# Nanobody edits against the CbpM protein of *Legionella geestiana*

The target is a putative chaperone-modulator protein, CbpM, from *Legionella geestiana*; the sequence may be one domain of it. The binder is a nanobody (VHH). Residues are numbered sequentially along each chain as shown.

Target sequence: MKDEQNTLTGEQYFSLTLTEVCGSFGVTNSVILEMVEEGIVNAGTGQASEWVFDAIAITRIRTALHLHRDLGVNWAGAALALELLEELRIMRRQMSNPG

Starting binder: QVQLVETGGGSVQAGDSLTLSCAASERIPGVLVVGWYRQVPGKEREPVAALFVQIDLTNYADSVEGRFTISRDNAKNTMYLRMSSLKPEDTAVYYCAATAGRGGRGAYTYWGQGTQVTVSS

Predicted structure:
């Protein structure tokens, strides 16, 4: 049994604003804008001043920064890497639980 | 199955301090954010305090900032909410929550059963 039905729909989670993300990671707004444009994170609609980033988005930003800074991967490559990692996780779950 | 158990609730007087604990039955892999919510009867749960574990950032509701402190002891799989200068308005059922990622498709939030905090004038 999966726990999806136990996830509280509409629950308000703490999130970070664009300014808080930039401060926490030591990056400029333009870096986060590039990540949004490349699909690394979804910031929602509206003006950048209204964007919020949940825990999942924060994790993806951190991973993309490690790829960029530690391996020299550009943002498009980081976006591709994140998608491939997610596909591998899905495949591993399906192989472990083929039913 | 991971279970979160809150302890430390009770009845206190305005101005007192109280520390809530939230113990996980086992280590939760991939934890992203841990936090405390509270609910007054007839209202929706509201966030109180959160710790974004990967960037070590705490965030608080305006109504509790400066009075409440969230912390975590990874060795004990336990998080805490230290509440000081308590006010009658802090009376609520307090729930701990932990959100863990599962491969980027989504997250699972584990909830405690809640502990009552009552603050008398």
């Amino acid at each position: 049994m999966k726990d999806e039905q136990n996830t509280l729909t509409g629950e308000q989670y703490f999130s970070l604003t664009l300014t808080e993300v930039c401060g926490s990671f030591g990056v400029t707004n333009s870096v986060i804008l590039e990540m949004v444009e490349e699909g690394i994170v979804n910031a929602g609609t509206g003006q950048a001043s209204e964007w919020v980033f949940d825990a999942i988005a924060i994790t993806r930003i951190r991973t993309a920064l490690h790829l960029h800074r530690d391996l020299g991967v550009n943002w498009a490559g980081a976006a591709l890497a994140l998608e491939l990692l997610e596909e591998l996780r899905i495949m591993r779950r399906q192989m472990s639980n083929p039913g | 199955q991971v279970q979160l158990v809150e302890t430390g609730g009770g009845s206190v007087q305005a101005g007192d301090s109280l520390t809530l604990s939230c113990a996980a039955s086992e280590r939760i892999p991939g934890v992203l954010v841990v936090g405390w919510y509270r609910q007054v009867p007839g209202k929706e749960r509201e966030p109180v305090a959160a710790l974004f574990v990967q960037i070590d950032l705490t965030n608080y509701a305006d109504s509790v900032e400066g009075r409440f402190t969230i912390s975590r002891d990874n060795a004990k799989n336990t998080m805490y909410l230290r509440m000081s200068s308590l006010k009658p308005e802090d009376t609520a059922v307090y729930y701990c929550a932990a959100t863990a990622g599962r491969g980027g498709r989504g997250a699972y939030t584990y909830w405690g059963q809640g502990t009552q905090v009552t603050v008398s004038s």

## The site

The binder sits on a target surface made of a loop, Thr9 to Leu16, and parts of several helices. The loop offers Tyr13, Phe14 and Leu16. The helices add a nonpolar patch (Phe25, Ala55, Ile56, Ile58, Leu82, Leu85) edged with charge: Arg60, Arg62, Arg89 and Arg93 beside Glu83, Glu86 and Glu87. In the starting model, the binder's CDR1 and CDR2 cover the loop and the nonpolar patch, while CDR3 reaches toward the charged helices.

Structures and outcomes alike are computed: each effect comes from comparing a prediction model's interface scores, and nothing here is measured. Each trial edits the best design so far.

## CDR1 and CDR2 against Phe14 and Ala55

Trial 1 is Val33Phe, in CDR1. Binding of the target after this edit is predicted to deteriorate sharply, and the best design so far stays as it is. The binder's Val33 packs on the target's Ala55. With Phe33 the model no longer places the interface with confidence, so no new contacts can be read. The much larger ring probably does not fit where valine did.

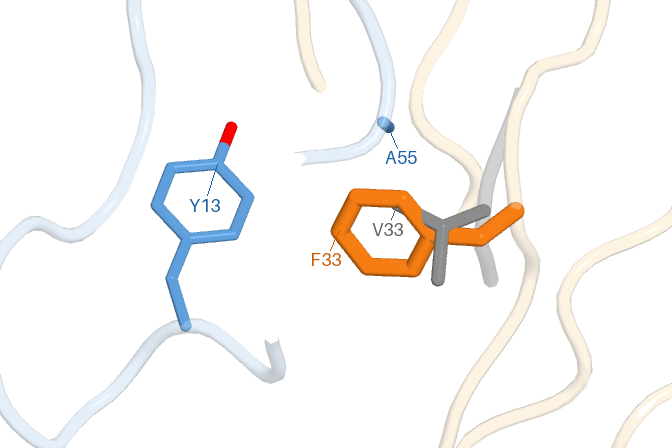
Close-up of Val33Phe, old side chain gray and new one orange, with the target's Tyr13 and Ala55 in blue. The close-ups each come from a single predicted structure, whose polar contacts are dashed; the text goes by what most predictions agree on, which may be fewer bonds.

Trial 2 is Leu32Ile, next door in CDR1. The complex with this edit is likely looser than with the best design so far, so Leu32 is kept. Leu32 packs on the target's Ala55 and Ile56; Ile32 keeps only Ala55. Elsewhere, the binder's Tyr37 loses its hydrogen bond to the backbone of the target's Gln12. Both side chains are nonpolar and equal in size, so the difference probably lies in their branching.

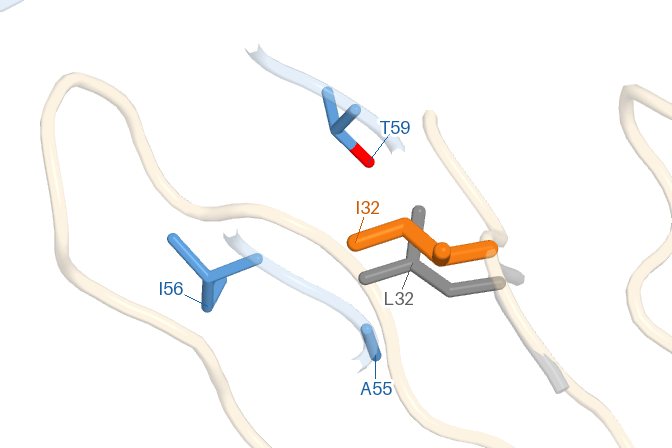
Close-up of Leu32Ile with the target's Ala55, Ile56 and Thr59.

Trial 3 is Ala50Leu, at the start of CDR2. The edit presumably makes the binder far inferior to the best design so far, and it is dropped. Ala50 packs on the target's Phe14. Leu50 leaves no confidently modelled interface, perhaps because the bulkier side chain crowds that aromatic ring.

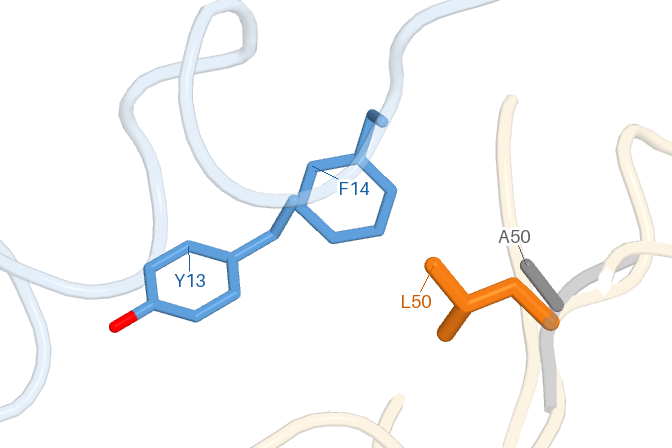
Close-up of Ala50Leu with the target's Tyr13 and Phe14.

## The CDR3 loop over Leu82 and Glu86

Trial 4 is Gly104Leu, in CDR3. Our model suggests that the edit enhances recognition of the target, and Leu104 is carried forward. Gly104 has only a backbone hydrogen bond to the target's Glu86. Leu104 keeps it, adds one to Arg60, and packs its side chain on Leu82 and Leu85. There are costs: the binder's Arg102 loses its backbone bond to the target's Arg93, and Arg105 comes close to the like-charged Arg60. The new nonpolar packing probably outweighs them.

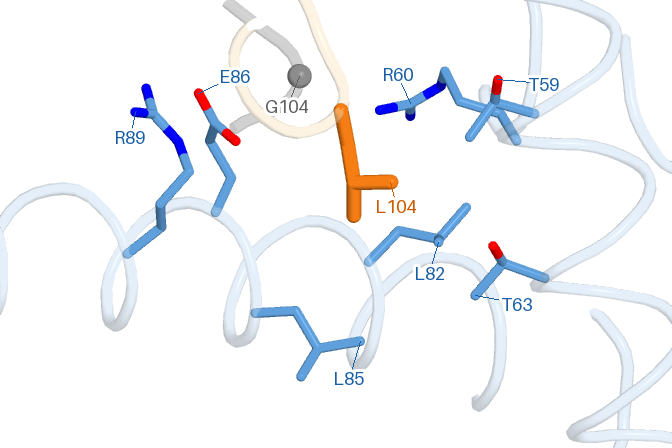
Close-up of Gly104Leu with the target's Thr59, Arg60, Thr63, Leu82, Leu85, Glu86 and Arg89.

Trial 5 pairs Gly103Ser with Leu104Ser. The edited binder is likely much looser than the best design so far, and neither edit is kept. Ser104 loses the packing on the target's Leu82 and Leu85 and both backbone hydrogen bonds, and Ser103 makes only marginal contacts. A small polar side chain is probably a poor substitute for leucine here, though the pair does not show how much each edit contributes.

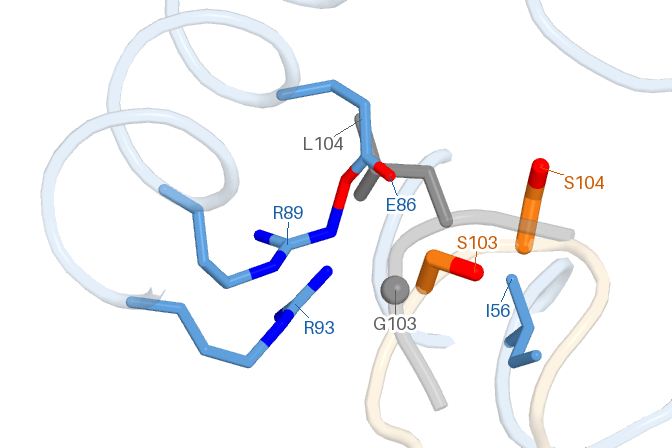
Close-up of Leu104Ser and Gly103Ser, the old binder laid onto the new pose, with the target's Ile56, Glu86, Arg89 and Arg93.

Trial 6 is Leu104Phe. Binding is predicted to remain comparable, and Leu104 stays. Phe104 keeps both backbone hydrogen bonds and the packing on the target's Leu82 and Leu85, and adds contact with Thr59, Arg60 and Thr63. The wider reach brings no clear gain, and the contacts do not say why.

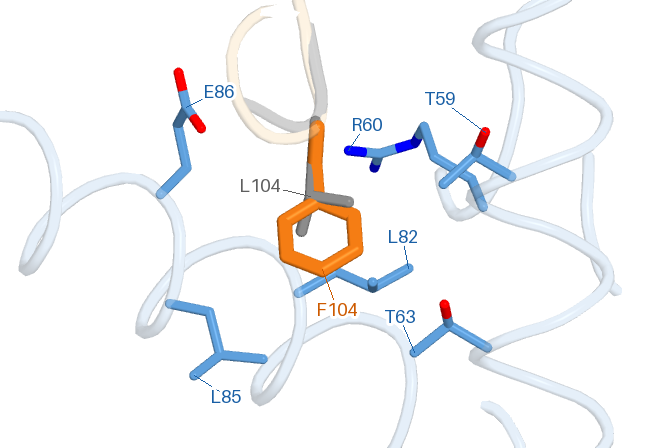
Close-up of Leu104Phe with the target's Thr59, Arg60, Thr63, Leu82, Leu85 and Glu86.

## CDR2 between Leu16 and Ile58

Trial 7 is Phe52Asn. The complex with this edit is likely far looser than with the best design so far, which is left unchanged. Phe52 packs on the target's Phe14, Ser15, Leu16 and Ile58. With Asn52 the model gives no interface it is sure of. A small polar side chain probably cannot replace an aromatic ring in such nonpolar surroundings.

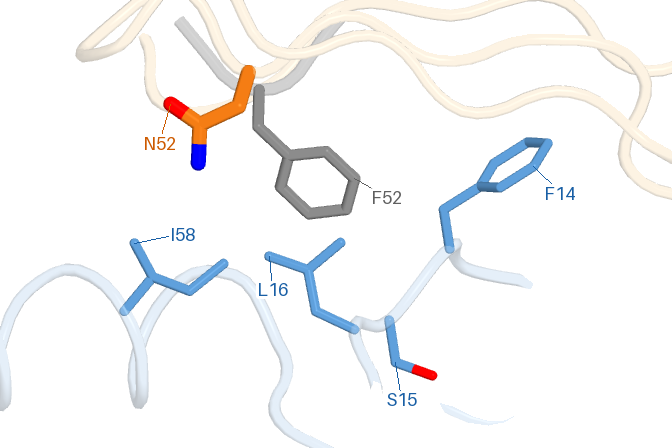
Close-up of Phe52Asn, the variant laid onto the earlier design's pose, with the target's Phe14, Ser15, Leu16 and Ile58.

Trial 8 is Leu57Phe. The edit presumably leaves the binder on par with the best design so far, and it is not adopted. Leu57 packs on the target's Leu16; Phe57 holds that contact and extends to Glu20. Meanwhile Tyr37 of the binder loses its hydrogen bond to the backbone of Gln12, which may offset the gain.

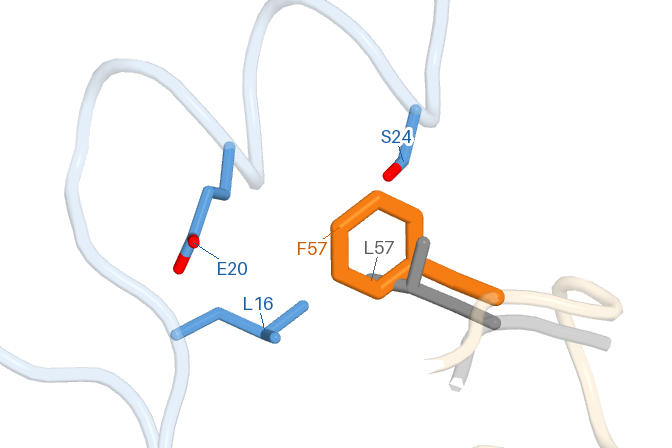
Close-up of Leu57Phe with the target's Leu16, Glu20 and Ser24.

Trial 9 joins Ile55Val in CDR2 to Tyr108Arg in CDR3. Our model suggests that the pair hinders recognition of the target, and neither edit is kept. Ile55 packs on the target's Phe25 and Ile58, whereas the shorter Val55 only grazes Ile58. Tyr108 starts with marginal contacts, and Arg108 has no steady one. The whole pose also shifts, and Leu57 loses its packing on Leu16. The trial cannot separate the two edits.

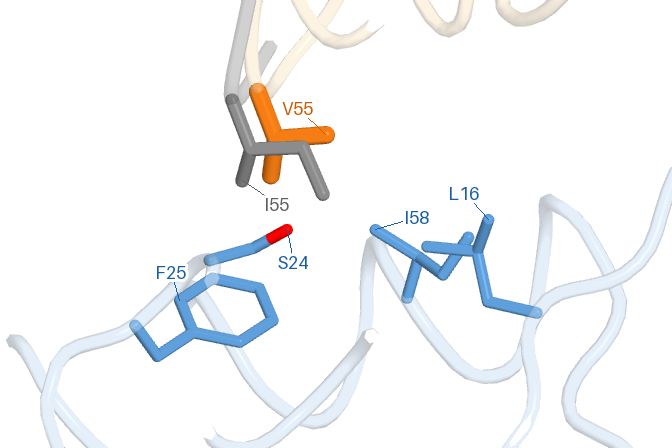
Close-up of Ile55Val with the target's Leu16, Ser24, Phe25 and Ile58.

Trial 10 combines Leu57Phe with Gly106Thr in CDR3. The edited binder is likely tighter than the best design so far, and both edits are carried forward. Phe57 again packs on the target's Leu16 and Glu20, and Tyr37 again gives up its bond to Gln12. Thr106, like Gly106, makes only slight contact with Ile56. Phe57 alone gave no clear change, so the gain seems to need Thr106 or the combination, but the contacts do not explain it.

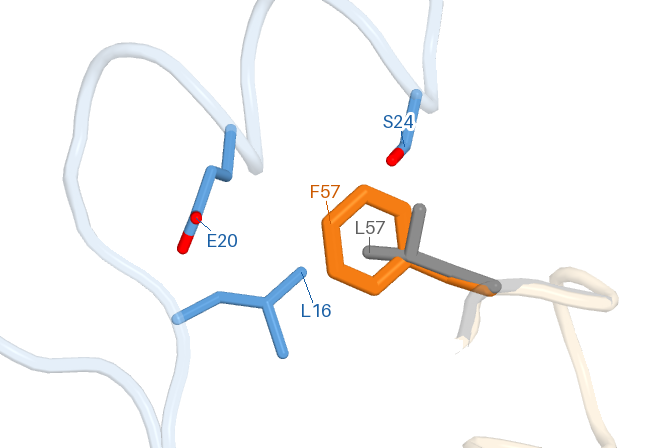
Close-up of Leu57Phe with the target's Leu16, Glu20 and Ser24.

## CDR3, CDR1 and CDR2 around Ile56

Trial 11 is Gly103Trp, in CDR3. Binding is predicted to deteriorate badly, and Gly103 is kept. Gly103 lies lightly against the target's Ile56, Glu86 and Arg89. Trp103 packs on Arg89, but the binder's Arg105 loses its salt bridge with Glu87. The bulky ring probably disturbs the charge pairing nearby.

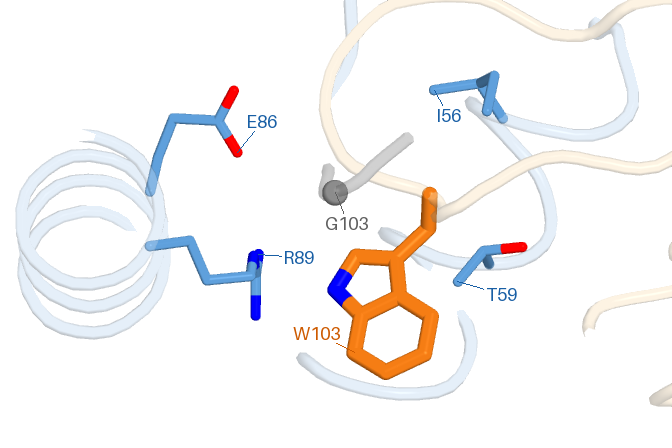
Close-up of Gly103Trp with the target's Ile56, Thr59, Glu86 and Arg89.

Trial 12 joins Leu32Val to Leu104Ile. The complex is likely far looser than with the best design so far, so both leucines stay. Val32 packs on the target's Ala55 and Ile58, and Ile104 keeps its backbone hydrogen bonds and Leu82 but loses Leu85. Around them, Val33 loses Ala55, Ile55 loses Ile58, and Gln54 loses its hydrogen bond to Thr59. These neighboring losses probably matter, but which edit causes them is unclear.

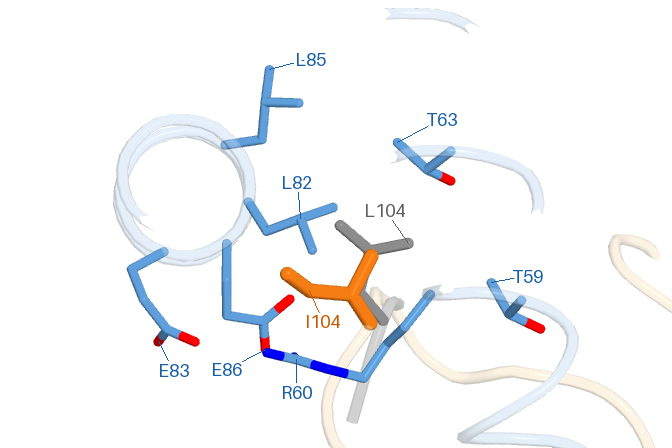
Close-up of Leu104Ile with the target's Thr59, Arg60, Thr63, Leu82, Glu83, Leu85 and Glu86.

Trial 13 joins Leu32Phe to Ala107Pro. Together they presumably make the binder far inferior to the best design so far, and both are dropped. Leu32 packs on the target's Ala55 and Ala107 on Ile56; with the edits, neither position can be placed reliably. A larger ring in CDR1 and a rigid proline in CDR3 could each be disruptive, and the trial does not tell them apart.

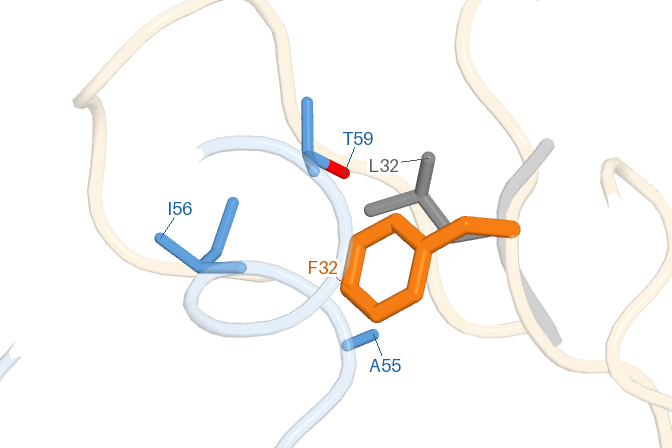
Close-up of Leu32Phe, the variant laid onto the earlier design's pose, with the target's Ala55, Ile56 and Thr59.

Trial 14 is Phe52Met. Our model suggests that the edit strongly hinders recognition of the target, and Phe52 remains. Phe52 packs on the target's Phe14, Ser15 and Leu16; Met52 turns to Ala55 and Ile58 instead. The salt bridge between the binder's Arg105 and Glu87 also goes. Methionine is nonpolar too, so the loss probably reflects the missing aromatic ring beside the loop.

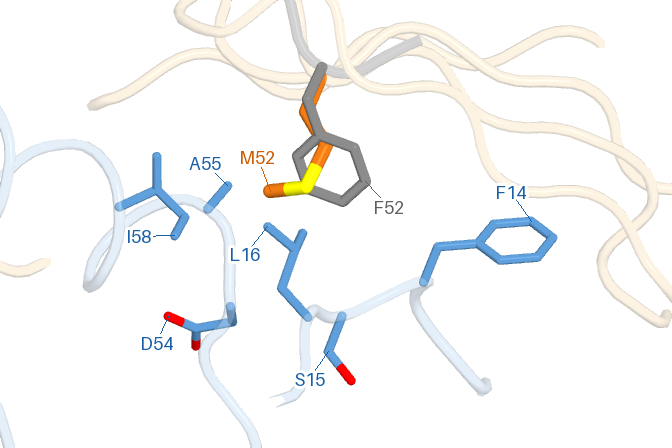
Close-up of Phe52Met with the target's Phe14, Ser15, Leu16, Asp54, Ala55 and Ile58.

## Around Tyr13 and Phe14

Trial 15 is Ala97Leu, at the base of CDR3. The edited binder is likely tighter than the best design so far, and Leu97 is carried forward. Ala97 has no steady contact with the target, while Leu97 packs on Tyr13 and Phe14. The binder's Tyr37 also gains a hydrogen bond to the backbone of Tyr13, and Asn59 gains one to Glu20. The larger nonpolar side chain probably fills space that alanine leaves open.

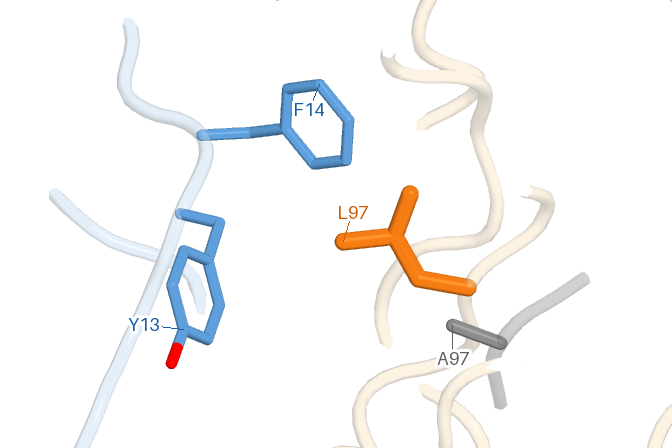
Close-up of Ala97Leu with the target's Tyr13 and Phe14.

Trial 16 is Tyr108Arg, this time alone. Binding is predicted to remain comparable, and Tyr108 stays. Tyr108 has no steady contact, and Arg108 packs only on the target's Thr7, at the edge of the interface. This hints that Ile55Val did more of the harm in trial 9, though the background design has changed since.

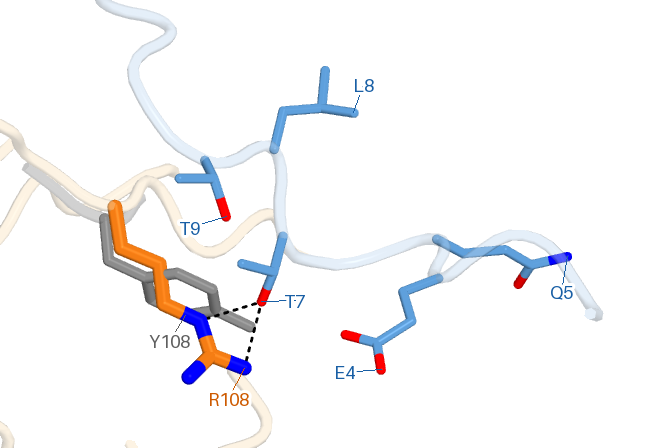
Close-up of Tyr108Arg with the target's Glu4, Gln5, Thr7, Leu8 and Thr9.

Trial 17 is Gly35Gln, in CDR1. The complex is likely looser than with the best design so far, and Gly35 is retained. Either residue only brushes the target's Phe14, but with Gln35 the pose shifts. Val33 loses Phe14, and Tyr37 loses its hydrogen bond to the backbone of Tyr13. A long polar side chain probably does not suit this tight spot.

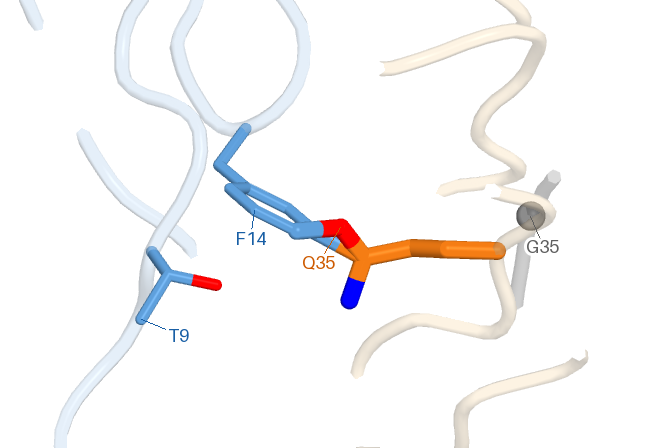
Close-up of Gly35Gln with the target's Thr9 and Phe14.

## CDR2 near Ser24 and Thr59

Trial 18 is Ile55Asn. The edit presumably makes the binder inferior to the best design so far, and Ile55 stays. Asn55 gains a hydrogen bond to the target's Ser24 and still packs on Phe25, but it loses Ile58. One polar contact probably does not repay the lost nonpolar one.

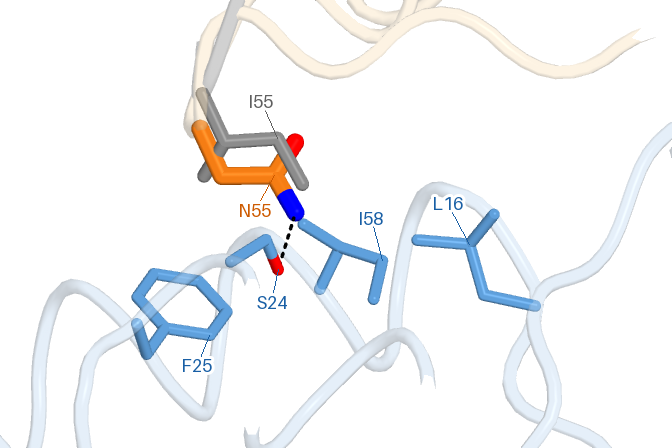
Close-up of Ile55Asn with the target's Leu16, Ser24, Phe25 and Ile58.

Trial 19 is Gln54Leu. Our model suggests that the edit does not affect recognition of the target, and Gln54 stays. Both side chains pack on the target's Thr59 and Arg62. Leu54 loses the side-chain hydrogen bond to Thr59, while its backbone gains one to Arg62, a plausible balance.

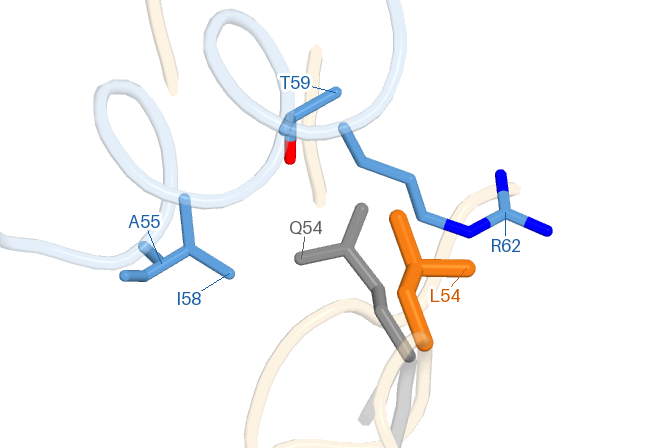
Close-up of Gln54Leu with the target's Ala55, Ile58, Thr59 and Arg62.

## The overall best design

The overall best is the design from trial 15, carrying Gly104Leu, Leu57Phe, Gly106Thr and Ala97Leu. It is predicted to bind far better than the starting binder.

Final binder: QVQLVETGGGSVQAGDSLTLSCAASERIPGVLVVGWYRQVPGKEREPVAALFVQIDFTNYADSVEGRFTISRDNAKNTMYLRMSSLKPEDTAVYYCLATAGRGLRTAYTYWGQGTQVTVSS

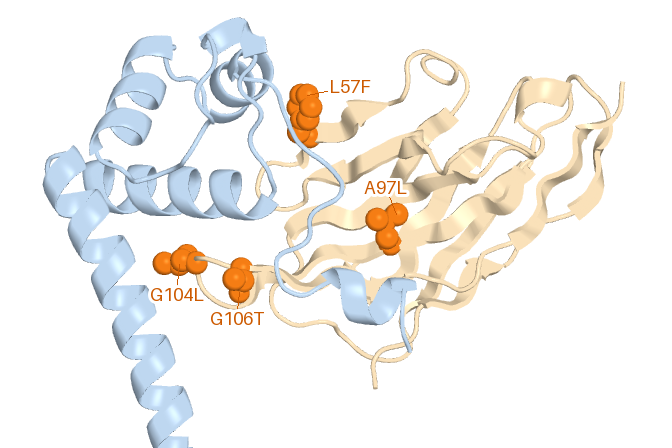
The whole final complex, target pale blue and binder pale orange, with the side chains that differ from the start as orange spheres.

## What this target wants from a binder

The predictions favor a nonpolar surface shaped closely to the target's loop and helices. Position 52 carries much of it and needs phenylalanine against Phe14, Ser15 and Leu16; both asparagine and methionine fare far worse. Position 55 favors isoleucine, facing Phe25 and Ile58. Asparagine is worse there, and valine was worse in a pair.

In CDR3, position 104 favors a large nonpolar side chain over Leu82. Leucine and phenylalanine look equal, while serine and isoleucine appear only in pairs that fail badly. Leucine at 97 helps by covering Tyr13 and Phe14. Phenylalanine at 57 is neutral alone and part of a gain with threonine at 106, so its own value stays open.

Other places call for restraint. Position 32 favors leucine over isoleucine, and valine and phenylalanine did poorly there in pairs. Added bulk is predicted to hurt at 33, 50, 35 and 103, with phenylalanine, leucine, glutamine and tryptophan respectively. Positions 54 and 108 tolerate the single changes tried. Near the target's mixed charges, it seems wise to keep Arg105 free to pair with Glu83 and Glu87.